The binder covered a surface of a UspA domain-containing protein from Actinomycetes where the edge of a β-sheet lay beside a helix. A strand of the 90-residue minibinder paired with that edge, while its helices lay against the target helix.

Target sequence: MIVVGVDGSNHSKEALRWAVAQAKAIGGRVHAVMSWDWNTNPFAVGPTSQEDLVGVEEAARLKLADTVAEAVGTSPGVPVFRRVEKGAPAKVLVEASREAELTVVGTRGYGGFRGALLGSVSQQVVQYARSTVVVVRDENED

Starting binder sequence: DEEEEEEEEEEEEEIEKFLEAIIKAFKEALKKLEEKGEEDKDKPLQIFVPTPGGEVLFVFKNAKQLKKILKLLMKARERVRRRRRRRRRR

A model of the two together, with the target as the first chain:
């Protein structure tokens, strides 16, 4: 089983494409994992009701579905399961890595930093994941 | 149907090339560790692999983890090779 972190960015789409290619090669399945959190703005007040939380989660589900379709289409040739998980992106991926043979991330992700080889999420996954980690480089970053 | 069969052969060829690139890089990394006497050390290691789908970095906790993935990849390569032999009408 291959886990891949997906945040809708081009880097995460490249990571997803690689993960699908690898799953095809080894006869595996892919879990495309997107995190969600109601507090993405440091000045914002978090959700105050169950309805607010359902809305944020549903938006994440829709974004994940769109991102998977954009990256690998609707018939990618291997099973691709979509998972949305509440929490910080790195923490979500580190937990998912416990069940994976490979955990795949892009060079940058949510809140990527210019000039850094790895974004903060990818760096944390490399450091703390419980599986082999694969970092997929975007060939045309510039 | 002939078009579909040709498409499958091209895909299988690309899969084999994909696996060969990774397997080659892993074997080279293990050879270097053996030359340094570090093959059994419990140390993180990283391997850059230029795959057909792009350059990737594999990060392992130790050589044991690398060997586990290498074994998986070699088994997959053999399955692909077997499928390709059958397509050549054997």
């Amino acid at each position: 089983m291959i886990v891949v972190g997906v945040d809708g960015s081009n880097h995460s789409k490249e990571a997803l494409r690689w993960a699908v290619a690898q799953a095809k090669a080894i006869g595996g399945r892919v879990h495309a994992v997107m995190s969600w959190d109601w507090n993405t703005n440091p000045f914002a007040v978090g959700p105050t009701s169950q309805e607010d939380l359902v809305g944020v989660e549903e938006a994440a589900r829709l974004k994940l579905a769109d991102t998977v379709a954009e990256a690998v289409g609707t018939s990618p040739g291997v099973p691709v399961f979509r998972r949305v998980e509440k929490g910080a992106p790195a923490k979500v991926l580190v937990e998912a890595s416990r069940e994976a043979e490979l955990t795949v991330v892009g060079t940058r992700g949510y809140g990527g930093f210019r000039g850094a080889l790895l974004g903060s999420v990818s760096q944390q996954v490399v450091q703390y994941a419980r599986s082999t980690v694969v970092v997929v480089r975007d060939e045309n970053e510039d | 149907d002939e078009e579909e069969e040709e498409e499958e052969e091209e895909e299988e060829e690309e899969i084999e090339k994909f696996l060969e690139a990774i397997i080659k890089a892993f074997k080279e990394a293990l050879k270097k560790l053996e030359e340094k006497g570090e093959e059994d050390k419990d140390k993180p290691l990283q391997i850059f692999v230029p795959t057909p789908g792009g350059e990737v970095l594999f990060v392992f906790k130790n050589a044991k983890q690398l060997k586990k993935i290498l074994k998986l990849l070699m088994k997959a390569r053999e399955r692909v090779r077997r499928r390709r032999r059958r397509r050549r009408r054997r």

The target offered Trp18, Ala21, Gln22, Lys24, Ala25 and Ile26 on the helix, and Thr132 through Arg137 along and around the edge strand. All complexes described here were modeled, and every binding outcome is a prediction rather than a measurement. Substitutions refer to the binder, and each mutant was compared with the parent, the best design up to that point.

## Mutant 1

E11K, F58I and Q65E together were predicted to be damaging. Binder residue 11 lost its salt bridge to target Lys24, and residue 65 its hydrogen bond to target Thr132. On the binder's pairing strand, Phe58 had reached target Trp18 and Val134, whereas the smaller isoleucine reached only Val134. Any of these losses could have contributed, and the starting design remained the parent.

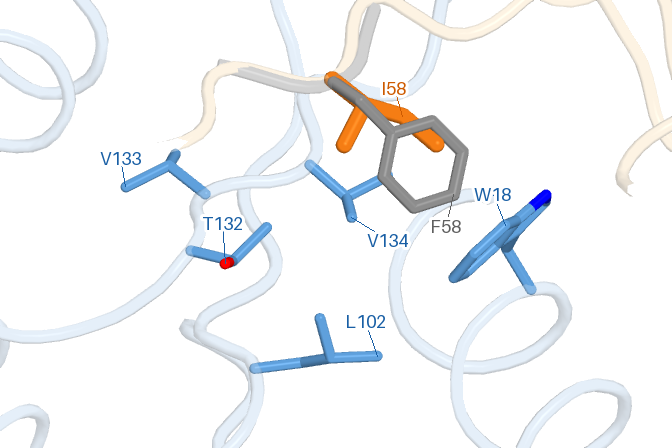
F58I near target Trp18 and Val134, with the old side chain gray, the new one orange and target residues blue. Only one of the repeated predictions is pictured each time, with dashes for its possible hydrogen bonds; a bond that most other predictions lack is treated as absent in the text.

## Mutant 2

With L57V, Q65S and A76M, predicted affinity fell sharply. In the parent, the backbone of Leu57 bonded to target Val135, Gln65 to target Thr132, and Ala76 rested against target Ile26. The mutant could not be placed reliably, so its contacts offered no explanation.

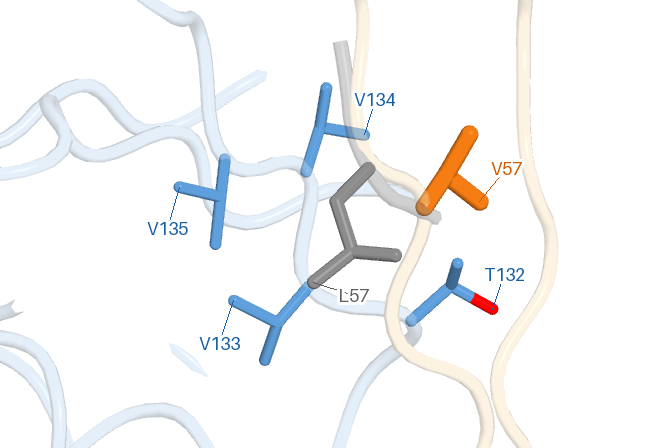
L57V beside target residues Thr132 to Val135.

## Mutant 3

The combination of I22T, E55R and F60W came out far behind in the prediction, with no dependable binding arrangement. Binder Ile22 had only grazed the target helix, while Phe60 lay against target Thr132 and Glu55 formed a salt bridge with target Arg137. Charge reversal at 55 might have caused repulsion, although the bulkier tryptophan was another candidate.

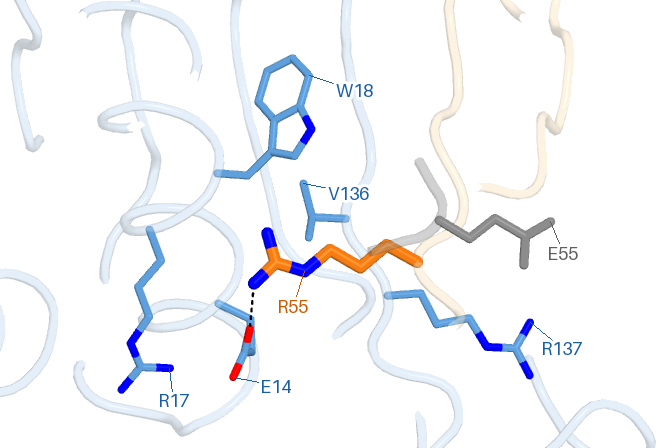
E55R with target Trp18, Val136 and Arg137.

## Mutant 4

E11P, I15R and I69Y were predicted to be tolerated. Proline gave up the salt bridge to target Lys24, but binder Arg15 bonded to that residue's backbone and preserved contact with Ala25. In the binder's second helix, Tyr69 replaced glancing contacts with a hydrogen bond to target Gln22 and packing against Leu102. Gains may have offset the loss, and the parent was retained.

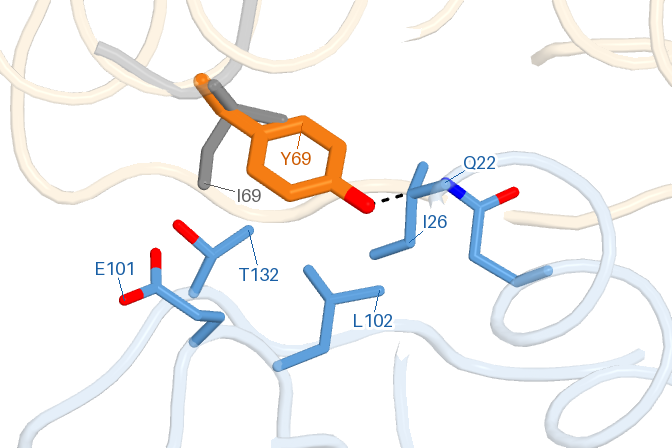
I69Y among target Gln22, Ile26 and Leu102.

## Mutant 5

Predicted affinity dropped steeply with V56T, L73P and A76S, and the binder adopted a different pose. Its residue 56 moved from target Trp18, Val134 and Val136 to Val126 and Val133, while residues 73 and 76 lost touch with the target helix. Proline could have distorted the binder's second helix, and threonine brought a hydroxyl to a nonpolar site.

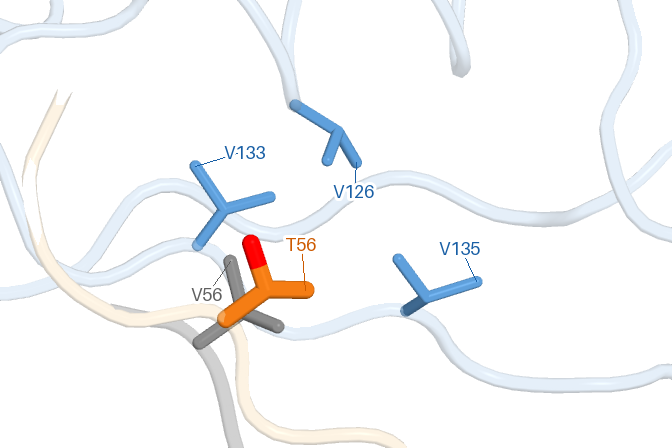
V56T near target Val126, Val133 and Val135, with the old binder superimposed on the new pose.

## Mutant 6

G54M, E55K and V59Q, all on the pairing strand, were predicted to be severely damaging. Binder Met54 gained contacts with target Glu14, Trp18 and Val136, and Gln59 kept the backbone bond to target Val133. However, Lys55 put a positive charge beside target Arg137, and binder Thr51 lost its hydrogen bond to target Trp18. Repulsion, or a polar glutamine against target Val126, may have outweighed the added packing.

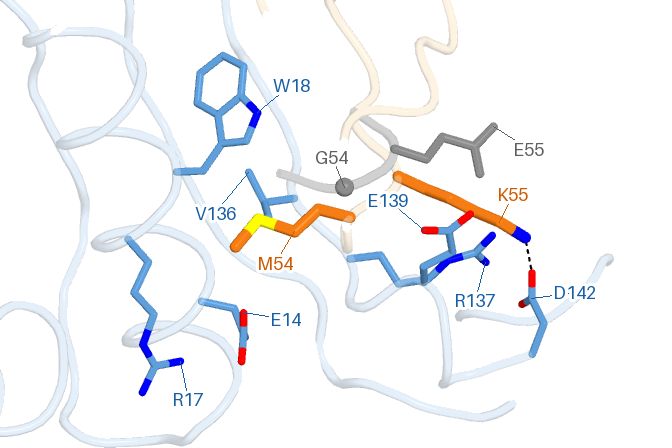
E55K and G54M with target Glu14, Trp18, Arg137 and Glu139.

## Mutant 7

The prediction put V56E, F58L and Q65M far behind the parent, and no trustworthy complex emerged. Binder Val56 and Phe58 had jointly covered target Trp18 and Val134, and Gln65 had bonded to target Thr132. Burying a carboxylate in the hydrophobic patch was a plausible cost, although V56E was not tested alone.

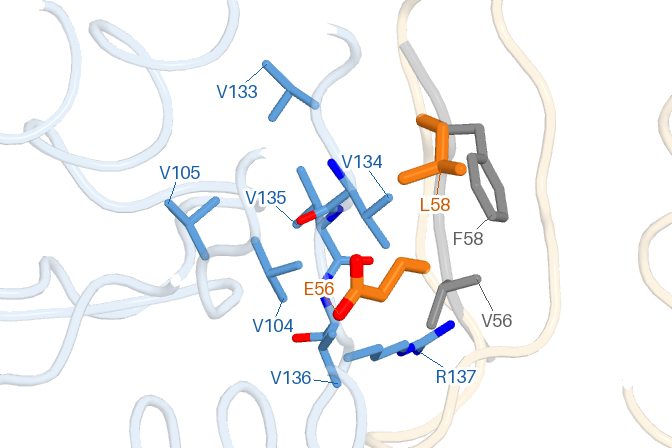
V56E and F58L near target Val134 and Val136, with the mutant superimposed on the parent's pose.

## Mutant 8

I22E, E55P and F58P lowered predicted affinity. Binder Glu22 gained a hydrogen bond to target Gln22, but Pro55 lost both the backbone bond and the salt bridge to target Arg137, meeting Glu139 instead. Pro58 merely brushed the target strand. Proline lacks a backbone amide hydrogen and fits β-strands poorly, which probably weakened the pairing.

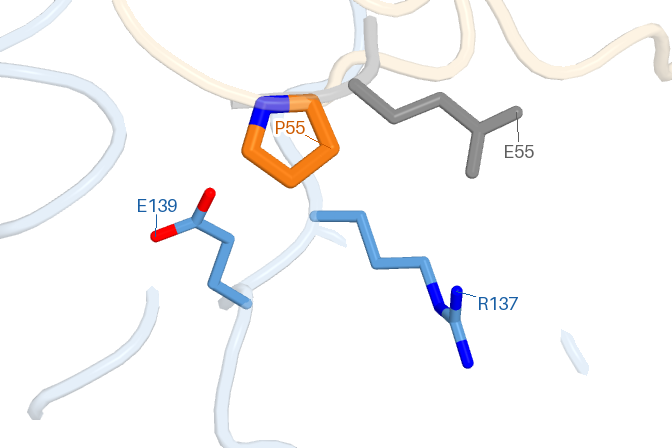
E55P beside target Arg137 and Glu139.

## Mutant 9

I15L, Q65A and L73N were predicted to be advantageous, and this mutant became the parent. In the binder's first helix, Leu15 extended the contact with target Ala25 to Lys24. In the second, Asn73 formed a hydrogen bond with target Gln22, which leucine had scarcely reached. These gains apparently outweighed the bond to target Thr132 that Ala65 gave up, though their separate shares were unknown.

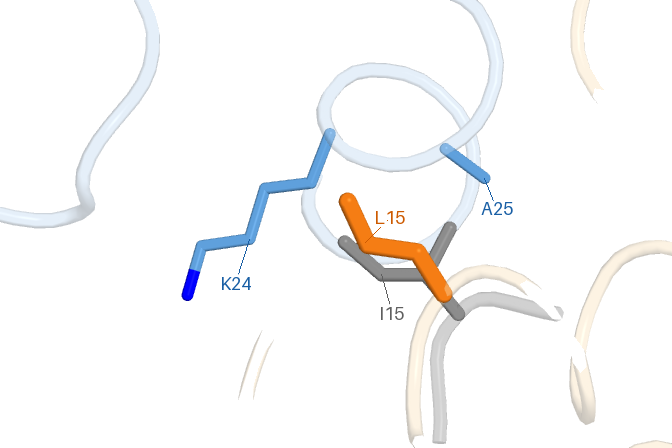
I15L against target Lys24 and Ala25.

## Mutant 10

A large fall in predicted affinity followed F18I, G53V and V56I. Binder Phe18 had covered target Trp18, Ala21 and Gln22, but isoleucine made no lasting contact. Ile56 lost target Val134, and Val53, in the preceding loop, only skimmed target Glu139. The hydrogen bond from binder Thr51 and the backbone bond from Glu55 also disappeared, suggesting that the β-branched replacements fitted poorly around target Trp18.

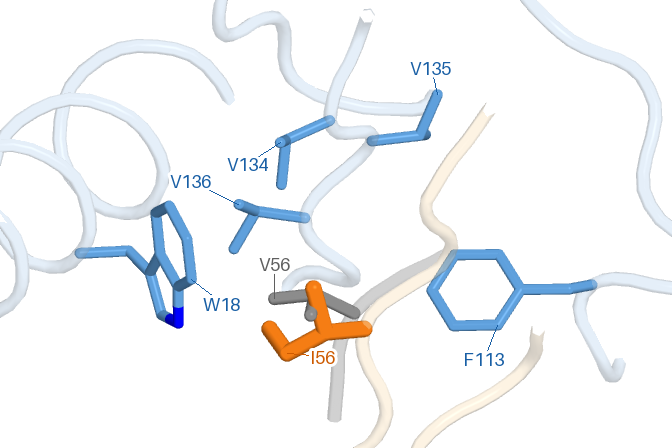
V56I among target Trp18, Val134 and Val136.

## Mutant 11

F48L, L57V and V59L left predicted affinity about level, and the parent stayed. Binder residue 48, on the first strand, exchanged target Phe113 for Arg137. Val57 and Leu59 kept their backbone bonds to target Val135 and Val133 while adding side-chain contacts with Arg137 and Val133, respectively. Backbone pairing evidently accommodated these similar hydrophobic residues, so L57V alone was unlikely to explain mutant 2.

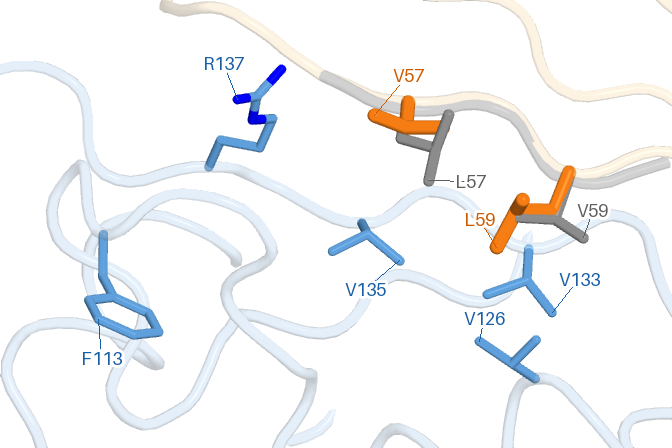
V59L and L57V with target Val126, Val133, Val135 and Arg137.

## Mutant 12

L19F, E55M and A65P were predicted to be highly damaging, and the model settled on no convincing pose. Binder Leu19 had lain against target Ala25, Glu55 had paired with target Arg137, and Ala65 had made little contact. Crowding by phenylalanine, loss of a polar partner for the arginine and a proline in the second helix were all possible causes.

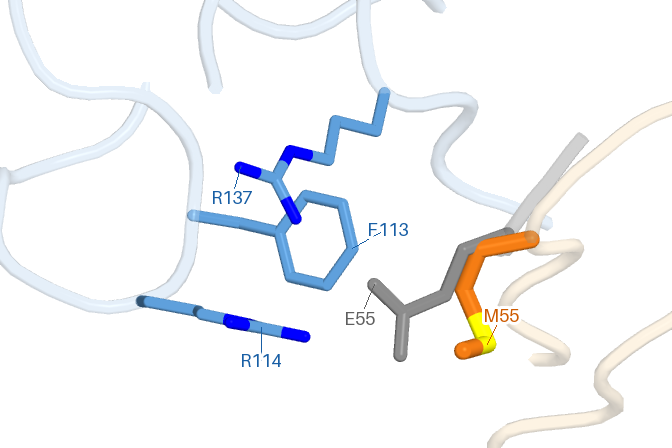
E55M near target Arg137, with the mutant superimposed on the parent's pose.

## Mutant 13

With F48I, F60Q and I69E, the design finished far behind in the prediction. Binder Gln60 kept contact with target Thr132 and added a hydrogen bond, but Ile48 lost target Phe113 and Glu69 no longer packed against target Leu102. Glutamate also brought negative charge near target Glu101. Hydrophobic cover probably mattered more here than the new bond.

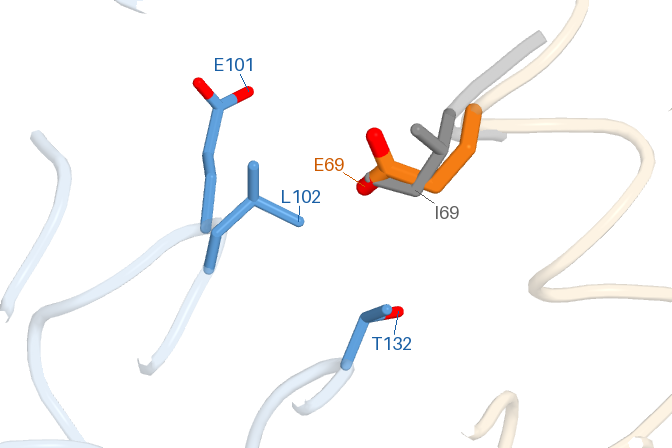
I69E near target Glu101, Leu102 and Thr132.

## Mutant 14

Predicted affinity rose with G53K, E55Q and A76G, which were carried forward into a new parent. Binder Lys53 reached target Ala21, whereas glycine had only grazed Trp18. Gln55 kept the backbone bond to target Arg137 and replaced the salt bridge with a hydrogen bond and packing, so a neutral polar partner appeared sufficient. Gly76 loosened contact with target Ile26, while binder Phe18 gained target Ala25. No substitution could be credited alone.

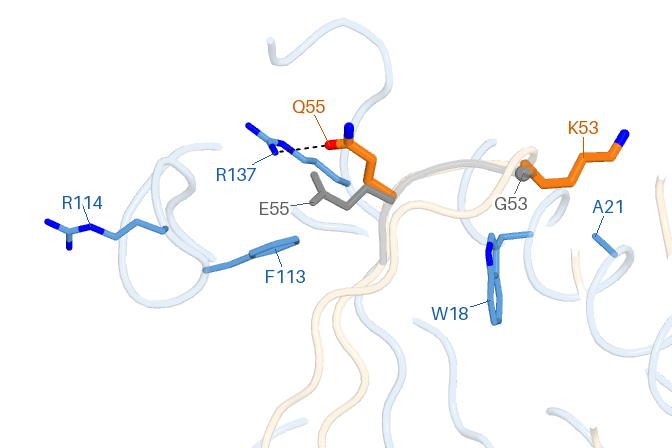
E55Q and G53K with target Trp18, Ala21 and Arg137.

## Mutant 15

F18M, L19H and F48R caused a steep decline in predicted affinity and changed the pose. Binder residues 18 and 19 left the target helix bearing Ala25: Met18 met target Val126 and Gln127, and His19 bonded to target Gln123. Arg48 made no steady contact. A polar histidine may have suited Ala25 poorly, or target Arg137 may have repelled the new arginine.

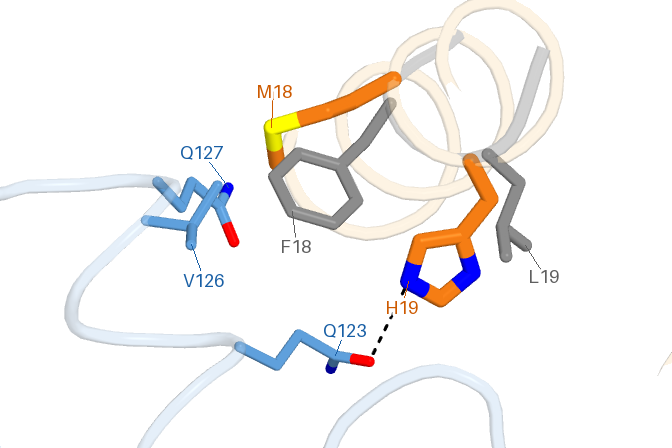
F18M and L19H near target Gln123, Val126 and Gln127, with the old binder superimposed on the new pose.

## Mutant 16

In the prediction, F18M, V56A and N73Q were tolerated, and the parent was kept. Binder Met18 retained target Ala21 and Gln22 but lost Trp18 and Ala25, Ala56 barely reached the hydrophobic patch, and Gln73 preserved the bond to target Gln22. New contacts from binder Leu15, Val80 and Arg83 to the target helix may have compensated. F18M alone was therefore unlikely to explain mutant 15.

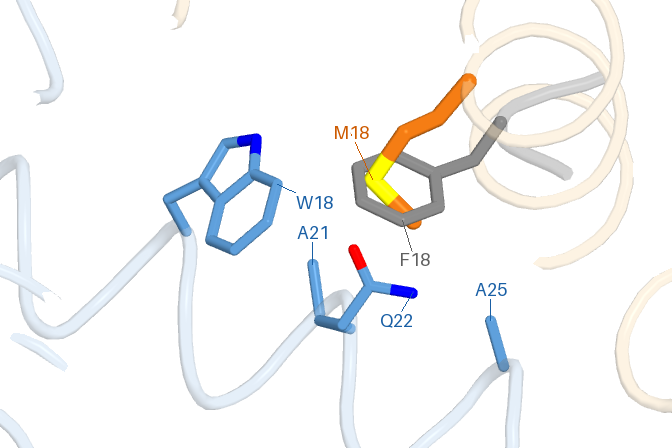
F18M beside target Trp18, Ala21, Gln22 and Ala25.

## The final design

Mutant 14 was the best overall, combining I15L, Q65A and L73N with G53K, E55Q and A76G. It came out far ahead of the starting design in the prediction, with a confidently modeled interface.

Final binder sequence: DEEEEEEEEEEEEELEKFLEAIIKAFKEALKKLEEKGEEDKDKPLQIFVPTPKGQVLFVFKNAKALKKILKLNMKGRERVRRRRRRRRRR

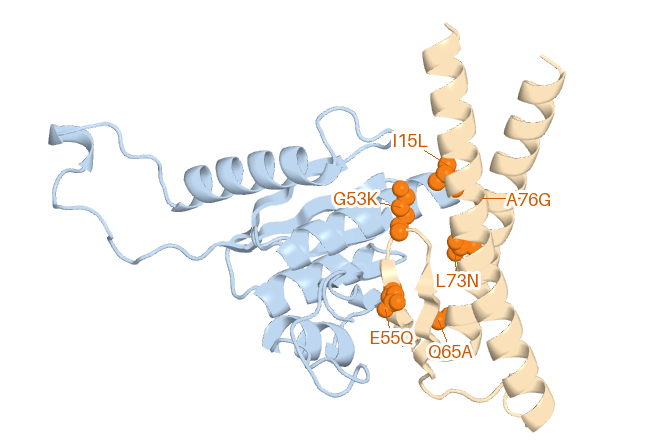
The final complex, with the target pale blue, the binder pale orange and side chains that differ from the start as orange spheres.

## What the target wants

The predictions favored a binder strand whose residues 55, 57 and 59 bonded through their backbones to target Arg137, Val135 and Val133. Glutamine or glutamate suited position 55, and aliphatic residues suited 57 and 59. Val56 and Phe58 covered target Trp18 and Val134. Alanine at 56 was tolerated, but every mutant replacing Phe58 fell behind.

Against the target helix, the predictions favored binder Leu15, Leu19 and phenylalanine at 18, with methionine a tolerated alternative there. An amide at 73 suited target Gln22, and isoleucine or tyrosine at 69 suited target Leu102. Lys53 and small residues at 65 and 76 accompanied the gains.

Features to avoid in the binder were positive charge near target Arg137, polar residues at 56, an acid at 69, and proline in the pairing strand or second helix. Because substitutions were always tested in groups, these preferences remained inferences from the modeled complexes.